Scientist: The target is an FeS cluster biogenesis domain-containing protein from Chlamydiota, with this sequence: MSITARAAKKYLDILQEDGKPGWGIRFEERMAGCSGFEYVLDFSEKAEENDEVFVSNGIEIHVEKNMVPRLLGSEIDYVDGLQGAGFKISNPNVRSSCGCGSSHNY

The starting nanobody, numbered sequentially along its chain, is: EVQLQASGGGLVQAGGSLRLSCAASRSLSAFLISGWYRQAPGKQRELVASITRVGLLNYPDSVKGRFAISRDNAENTVYLQMNSLKPEDTAVYYCNTRTRPGEEFWGQGTQVTVSS

Backbone model:
Amino acid sequence: MSITARAAKKYLDILQEDGKPGWGIRFEERMAGCSGFEYVLDFSEKAEENDEVFVSNGIEIHVEKNMVPRLLGSEIDYVDGLQGAGFKISNPNVRSSCGCGSSHNY
Amino acid sequence: EVQLQASGGGLVQAGGSLRLSCAASRSLSAFLISGWYRQAPGKQRELVASITRVGLLNYPDSVKGRFAISRDNAENTVYLQMNSLKPEDTAVYYCNTRTRPGEEFWGQGTQVTVSS
């Protein structure tokens, strides 16, 4: 699990603006359309009992242990363009998408 | 209870643009994910764009590079900018929010019609 330096810097800025200094980021996968999965990022104050913790570019990434096999090797990046600014995920384990966009299969 | 008010639909020529708005009755920070779905006659409802409260963006390939989701937390409003519209984008568009426990809320649909 990793986050790019660009995304980490942006996330730290967001945490300061939101009054959450020192918080990590929660990285999850949930069921989405076409029997695939979608990614979710959320604020995470601290790791939970059933989490694995990864540290990248000064950010704690909190992932439920049962999701780690599917998400291992993923990278959180930040993009800023005319079509929108925000975080994006790349995951080397993704085999296909079902045409629902961010949905994927392993 | 959450109320979502969608607006901005209409008739537009192919190649044109529209901007959809979805005003929420509650702070957008209460929702894990906010987004837009669409449904054309005879088709399944499909995701068009979503944004999580941290700022993770999701788009299907069919709209990638043409549509942009954004939000204004001060106005509790989620936007969908639709550019380079095609006749196949014709559908009823619905805004949707989901809380972290999984509770979903839907706005009323707004019709988007793209003529050739």
């Amino acid at each position: 699990m990793s986050i790019t330096a660009r995304a980490a810097k942006k996330y730290l800025d967001i945490l300061q603006e939101d009054g959450k200094p020192g918080w990590g980021i929660r990285f999850e996968e949930r069921m989405a359309g076409c029997s695939g999965f979608e990614y979710v990022l959320d604020f995470s104050e601290k790791a939970e009992e059933n989490d694995e913790v990864f540290v990248s570019n000064g950010i704690e990434i909190h992932v439920e242990k049962n999701m780690v096999p599917r998400l291992l090797g993923s990278e959180i990046d930040y993009v800023d363009g005319l079509q929108g600014a925000g975080f994006k995920i790349s995951n080397p384990n993704v085999r296909s998408s079902c045409g629902c966009g961010s949905s994927h299969n392993y | 209870e959450v109320q979502l008010q969608a607006s901005g639909g209409g008739l537009v020529q192919a190649g044109g643009s529209l901007r959809l708005s979805c005003a929420a009755s509650r702070s957008l920070s209460a929702f894990l994910i906010s987004g837009w779905y669409r449904q054309a006659p005879g088709k399944q409802r499909e995701l068009v764009a979503s944004i999580t409260r941290v700022g993770l963006l999701n788009y299907p390939d069919s709209v990638k590079g043409r549509f942009a989701i954004s939000r204004d937390n001060a106005e509790n409003t989620v936007y969908l900018q639709m550019n380079s519209l095609k006749p196949e984008d014709t559908a009823v568009y619905y805004c949707n929010t989901r809380t972290r426990p999984g509770e979903e809320f839907w706005g009323q649909g707004t019709q988007v019609t793209v003529s050739s």

The structures and binding changes we discuss are computational predictions, not experimental observations.

What does Val54Thr, in the binder's CDR2, do?

Colleague: Predicted binding is improved. Valine lies against the target's Tyr11, Leu41, Asp42, Phe43 and Phe87. Threonine gives up Tyr11 and Phe87 but adds a hydrogen bond to the Leu41 backbone. It is about the same size as valine, so its hydroxyl probably satisfies a backbone polar group without crowding the site. Elsewhere, the binder's Ile33, Ser50 and Asn58 pick up contacts with target Glu38. This variant becomes the template.

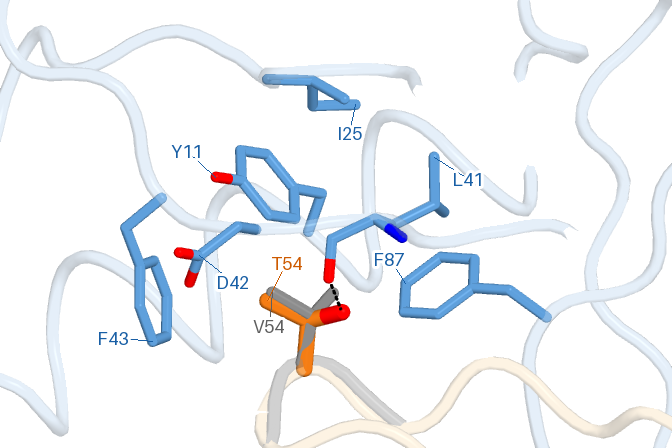
Val54Thr near target Tyr11, Leu41, Asp42 and Phe43, with the old side chain gray, the new one orange and target residues blue. Dashes in these pictures mark polar contacts in a single prediction; the discussion ignores those that don't recur across predictions.

Scientist: How about Ile33Trp in CDR1 with Arg98Ser in CDR3?

Colleague: The predicted effect is strongly negative, and the binder has no reliable placement. In the template, Ile33 touches target Glu38 and Arg98 forms a salt bridge with it. Serine cannot supply that charge, and tryptophan may be too bulky, but either change could be responsible.

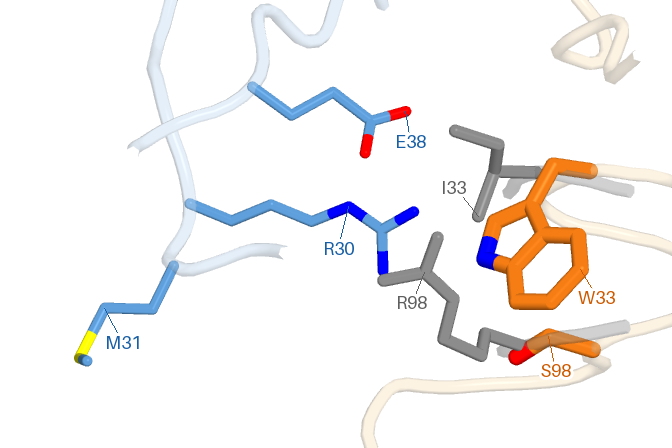
Ile33Trp and Arg98Ser with target Arg30, Met31 and Glu38.

Scientist: And Ile33Asp alone?

Colleague: Predicted binding is greatly reduced, with no trustworthy arrangement of the complex. Aspartate would put a negative charge where isoleucine meets the target's acidic Glu38, so repulsion is a reasonable inference.

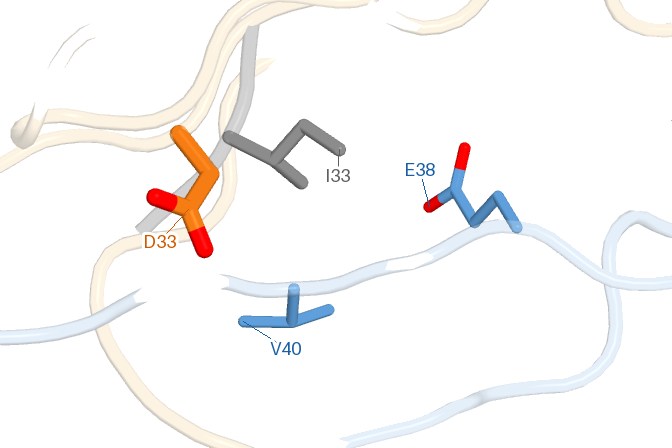
Ile33Asp beside target Glu38 and Val40.

Scientist: What happens with Leu56Asp in CDR2?

Colleague: It has a large negative predicted effect, and the binder's position becomes uncertain. Leu56 nestles among the target's Tyr39, Leu41, Phe87 and Ile89. Burying a carboxylate among such hydrophobic residues would strip away its water with little in return.

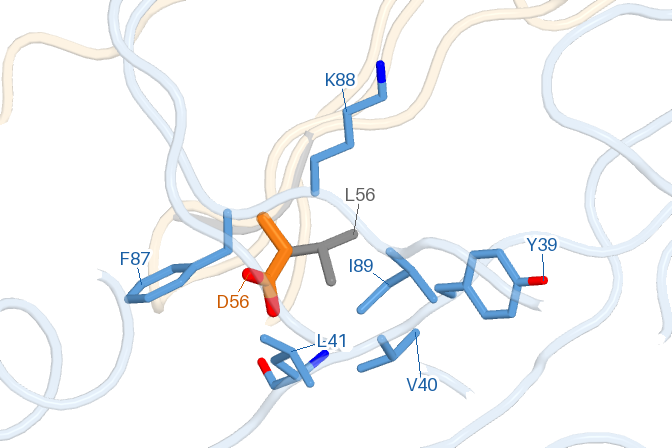
Leu56Asp laid onto the template's pose, among target Tyr39, Leu41, Phe87 and Ile89.

Scientist: Suppose we combine Ala30Gly in CDR1 with Thr52Asn in CDR2.

Colleague: The predicted effect is positive. Binder position 30 has no persistent target contact either way. Asn52 keeps threonine's hydrogen bond to the target's Leu41 backbone while letting go of Val40. The binder's Leu56 now reaches target Val40 and Lys88, and its Tyr59 gains a backbone hydrogen bond to target Ser102. CDR2 may be seated better, though neither change can take the credit alone. Both go into the template.

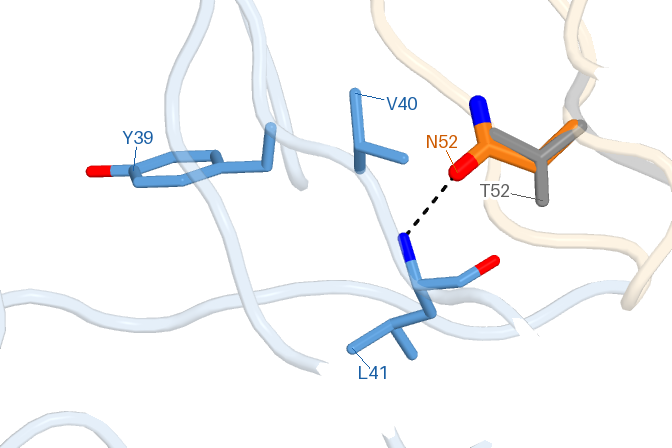
Thr52Asn beside target Tyr39, Val40 and Leu41.

Scientist: What about Tyr59Asn in CDR2 and Arg100Glu in CDR3?

Colleague: Together they sharply reduce predicted binding and leave the docking unresolved. Tyr59 hydrogen-bonds to the target's Gln83 backbone, which the shorter asparagine might not reach. Arg100 forms salt bridges with target Glu28 and Asp42. Although target Arg26 and Arg30 are also close, glutamate would turn those salt bridges into likely repulsions. The two effects cannot be separated.

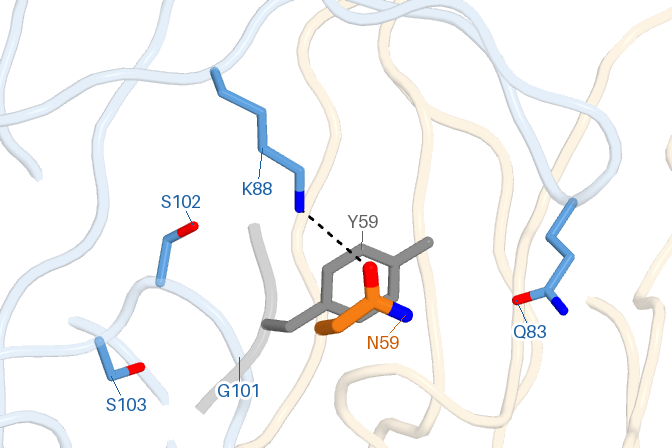
Tyr59Asn near target Gln83, Gly101 and Ser102.

Scientist: What does the binder's Gly102Asp, in CDR3, do?

Colleague: Predicted binding is much reduced. Neither residue makes a lasting target contact, so the contacts offer no direct explanation. The binder's Arg98 ends up near the like-charged target Arg30, and Leu56 loses target Val40 and Lys88. Perhaps the loop needs glycine's backbone freedom.

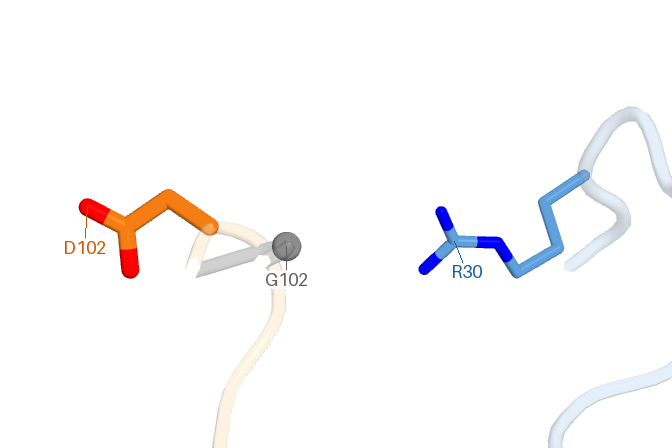
Gly102Asp shown with target Arg30.

Scientist: And Thr54Val together with Arg100Ile?

Colleague: The predicted effect is heavily negative, with no dependable binding geometry. Valine lacks the hydroxyl that bonds to the target's Leu41 backbone, and isoleucine cannot form salt bridges with target Glu28 and Asp42. Either loss could matter.

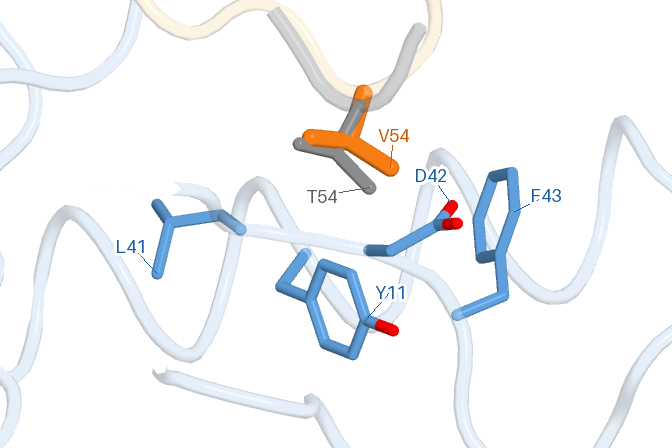
Thr54Val near target Tyr11, Leu41, Asp42 and Phe43.

Scientist: How does Asn52Thr fare with Glu104Gln in CDR3?

Colleague: Predicted binding is reduced by a wide margin. Thr52 keeps the hydrogen bond to target Leu41 and touches Val40 again, while binder position 104 has no regular target contact before or after. Leu56 loses target Val40 and Lys88, and Tyr59 loses a hydrogen bond to target Ser102. These are the contacts that arrived with Asn52, which hints that asparagine helps, but Glu104Gln clouds the comparison.

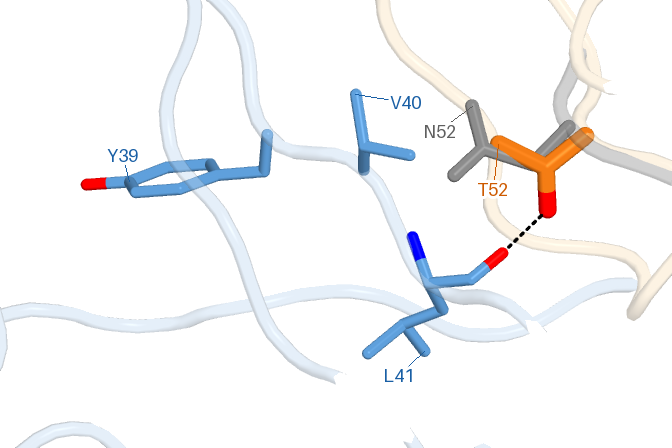
Asn52Thr next to target Tyr39, Val40 and Leu41.

Scientist: What if CDR1 takes both Leu32Asn and Ile33Asn?

Colleague: The pair has a strongly negative predicted effect. Leu32 rests against target Val40 and Asp42, which Asn32 only grazes. Ile33 has just a glancing contact in this template, and Asn33 gains a hydrogen bond to target Glu38. Meanwhile, the binder's Arg100 loses its backbone hydrogen bond to target Arg30. The new bond apparently cannot offset the losses, perhaps including the hydrophobic cover over Val40.

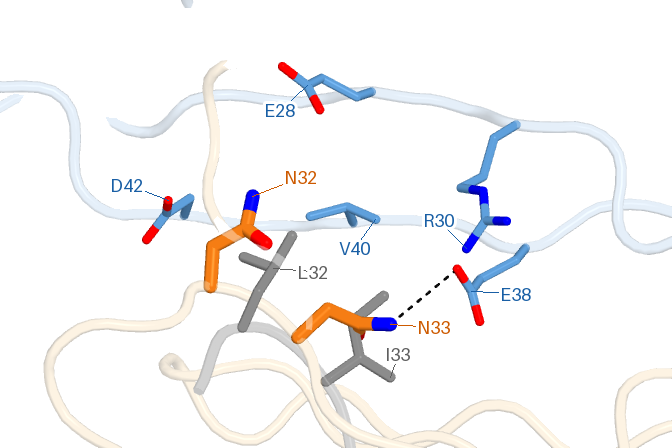
Leu32Asn and Ile33Asn with target Glu38, Val40 and Asp42.

Scientist: What comes of Thr54Ile with Gly55Phe in CDR2?

Colleague: Predicted binding is substantially reduced. Ile54 reaches the target's Tyr11 and Ile25 but forfeits the hydrogen bond to Leu41. Phe55 keeps glycine's backbone pairing with target Phe87 and adds no contact. The binder's Ser50 and Asn58 also lose hydrogen bonds to target Glu38 and Tyr39. The missing hydroxyl is a plausible cause, though this variant doesn't isolate it.

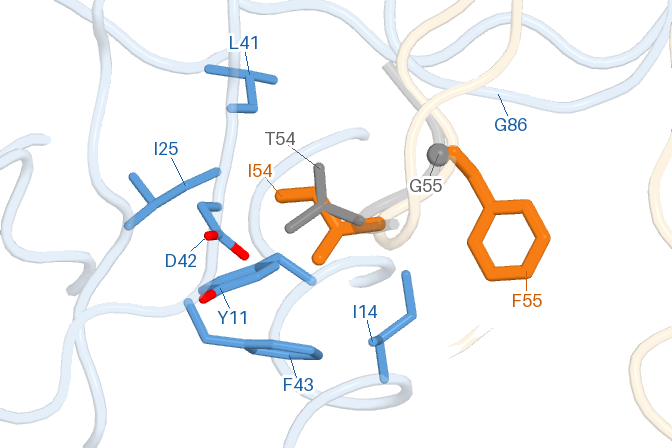
Thr54Ile and Gly55Phe near target Tyr11, Ile14, Ile25 and Leu41.

Scientist: And Leu56Phe with Tyr59Ser?

Colleague: The predicted effect is very negative, and no convincing pose emerges. Phenylalanine is hydrophobic, but its rigid ring may not fit where leucine sits between target Leu41, Phe87 and Ile89. Serine is probably too short to replace tyrosine's bond to target Gln83. Either could be at fault.

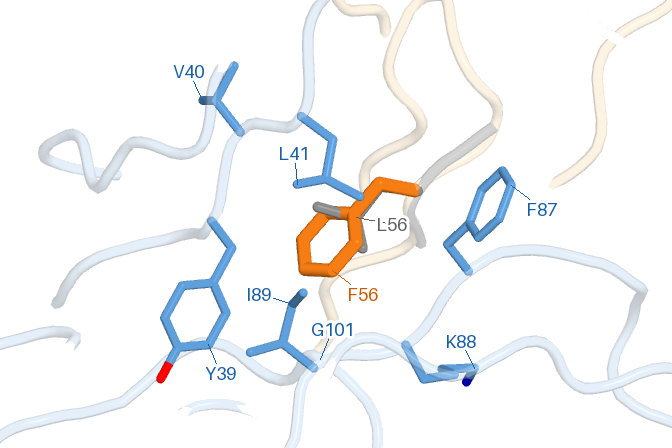
Leu56Phe laid onto the template's pose, with target Tyr39, Leu41, Phe87 and Ile89.

Scientist: What does Leu57Tyr, in CDR2, do by itself?

Colleague: Predicted binding is reduced. The backbone hydrogen bond with target Phe87 survives, while the packing shifts from target Gly86 and Lys88 to Ala85 and Gly86. Leu56 loses target Val40 and Lys88, and Tyr59 loses its bond to the Gln83 backbone. The larger ring seems to unsettle its neighbors.

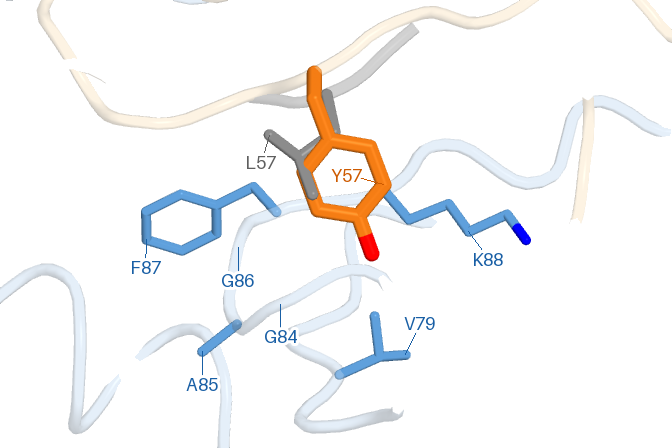
Leu57Tyr beside target Ala85, Gly86, Phe87 and Lys88.

Scientist: How about Ile33Arg with Leu57Trp?

Colleague: They have a large negative predicted effect, leaving the binder without a credible placement. Arginine might seem a good partner for target Glu38, but the binder's Arg98 already pairs with it. Tryptophan, like tyrosine, may be too large for leucine's spot against target Gly86. Neither explanation is tested separately.

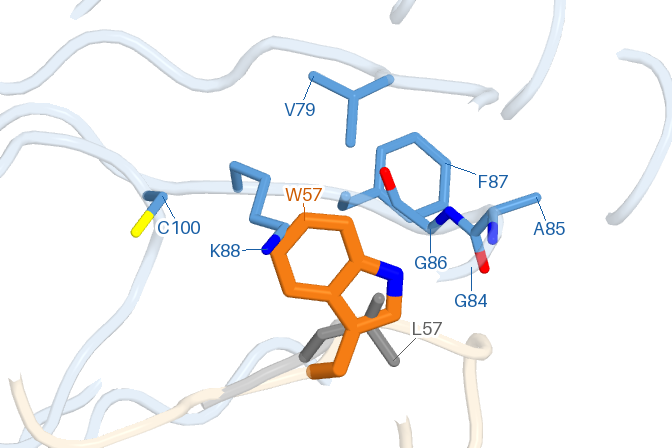
Leu57Trp laid onto the template's pose, near target Ala85, Gly86, Phe87 and Lys88.

Scientist: What happens with Gly55Trp?

Colleague: Predicted binding is improved. Glycine offers only a backbone hydrogen bond with target Phe87. Tryptophan preserves it and reaches Ile14 on a target helix, probably burying extra hydrophobic surface. Phe55 made no such contact, although it came with Thr54Ile and so isn't a clean comparison. Trp55 joins the template.

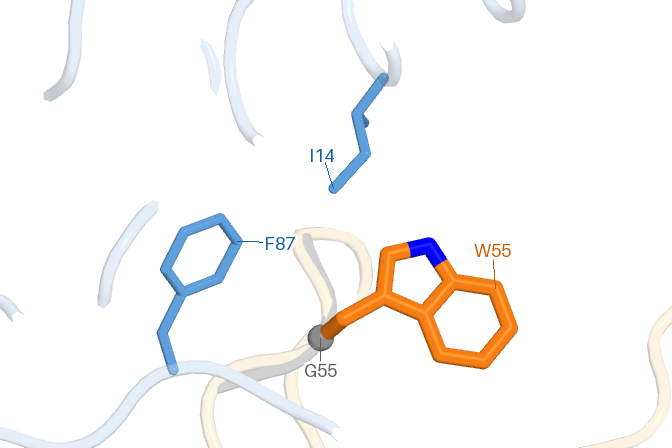
Gly55Trp with target Ile14 and Phe87.

Scientist: And Leu56Phe paired with Tyr59Trp?

Colleague: The predicted effect is strongly negative. Phe56 reaches target Tyr11 and Ile76 but leaves Tyr39, Val40 and Lys88. Trp59 leans on target Lys88 and lacks tyrosine's bond to Gln83. Over in CDR3, Arg100 loses its salt bridges with target Glu28 and Asp42, which suggests that one or both larger rings shift the binder.

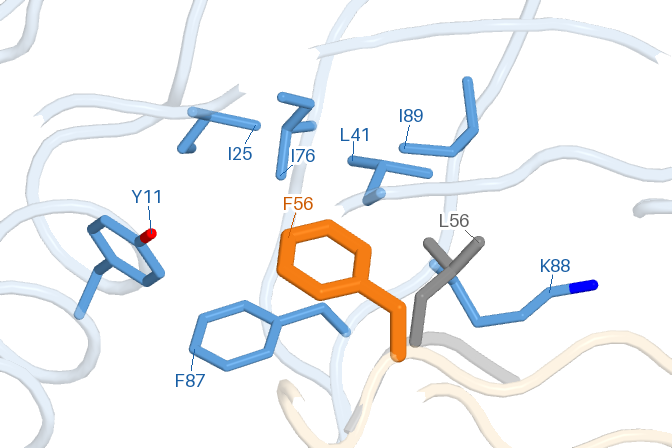
Leu56Phe among target Tyr11, Leu41, Ile76, Phe87 and Ile89.

Scientist: What about Thr54Val on its own?

Colleague: Predicted binding is greatly reduced. Valine still touches target Leu41, Asp42 and Phe43, but the hydrogen bond to the Leu41 backbone disappears, as does the one from binder Ser50 to target Glu38. Because the two side chains are so similar in shape, this is good evidence that the hydroxyl matters.

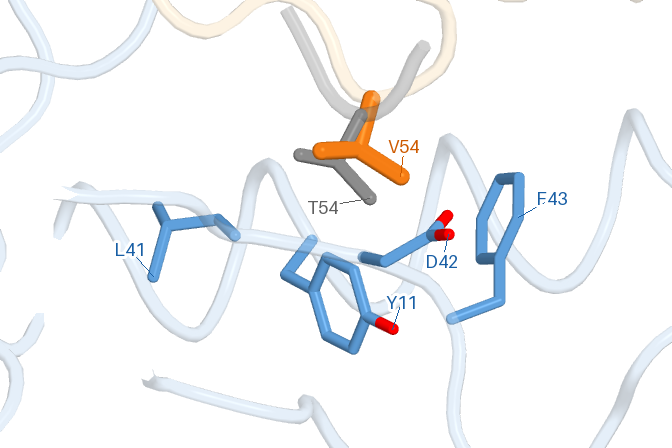
Thr54Val beside target Leu41, Asp42 and Phe43.

Scientist: And Thr54Ile on its own?

Colleague: Its predicted effect is also markedly negative. Isoleucine adds contacts with target Tyr11 and Ile25, yet the same hydrogen bonds are lost. Extra hydrophobic contact apparently doesn't compensate for leaving the target's backbone without its partner. This could also account for the earlier result with Gly55Phe, so phenylalanine need not be to blame there.

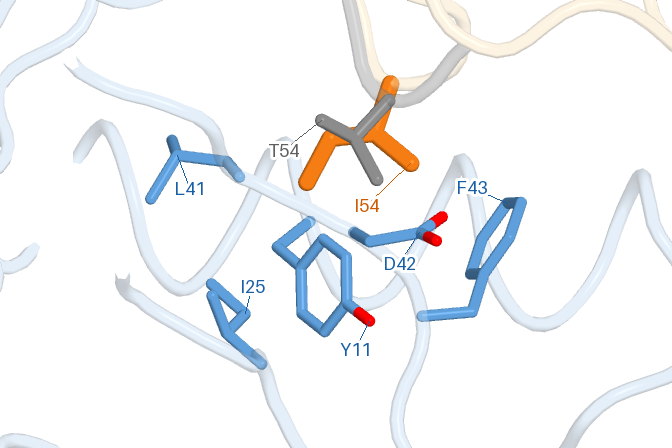
Thr54Ile near target Tyr11, Ile25, Leu41 and Phe43.

Scientist: What do Leu56Lys and Leu57Arg do together?

Colleague: Predicted binding is severely reduced, and the complex has no well-defined pose. Lysine would bring a charge into the target's hydrophobic patch around Leu41, Phe87 and Ile89, probably at a cost much like aspartate's. Arginine would replace the leucine lying against target Gly84 and Gly86, and may contribute too.

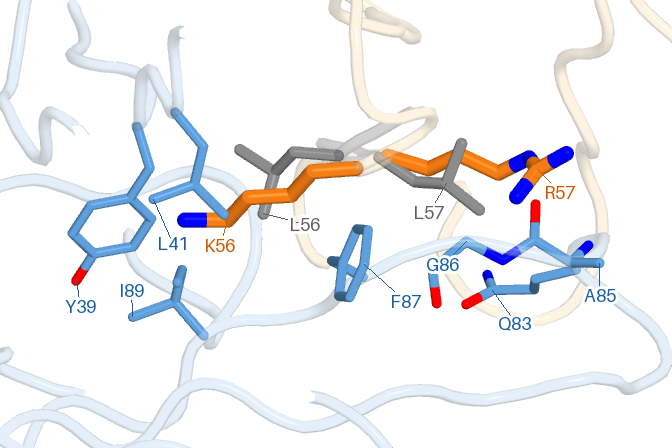
Leu56Lys and Leu57Arg laid onto the template's pose, with target Leu41, Gly86, Phe87 and Ile89.

Scientist: Which design comes out best overall?

Colleague: The one carrying Ala30Gly, Thr52Asn, Val54Thr and Gly55Trp. Its predicted binding is greatly improved over the starting nanobody's, and its interface is modelled with confidence. Its sequence is: EVQLQASGGGLVQAGGSLRLSCAASRSLSGFLISGWYRQAPGKQRELVASINRTWLLNYPDSVKGRFAISRDNAENTVYLQMNSLKPEDTAVYYCNTRTRPGEEFWGQGTQVTVSS

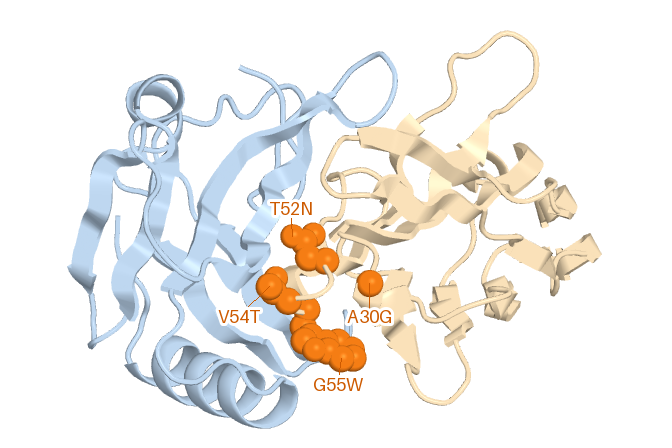
The final complex, with the target pale blue, the binder pale orange and side chains that differ from the start as orange spheres.

Scientist: So what does this target want from a binder?

Colleague: The predictions favor a CDR2 that hydrogen-bonds to the target's strand backbones at Tyr39, Leu41 and Phe87 while filling the hydrophobic patch between them. The clearest side-chain preferences are threonine at binder position 54, for its bond to Leu41, and tryptophan at 55, to reach Ile14. Leucine is favored at 56, inside the patch, and at 57, against Gly86.

Other preferences are less certain because the changes came in pairs. They include the binder's Asn52 near target Leu41, Tyr59 bonding to Gln83, and Leu32 covering Val40. In CDR3, Arg98 complements the target's Glu38, and Arg100 its Glu28 and Asp42.

The predictions argue against purely hydrophobic side chains at binder position 54, charge at 56, and aspartate at 33 or 102. Aromatic rings at 56 or 57 also fare poorly, though only tyrosine at 57 is tested alone. Added bulk is favored where it reaches unused hydrophobic surface and leaves the existing hydrogen bonds and salt bridges intact.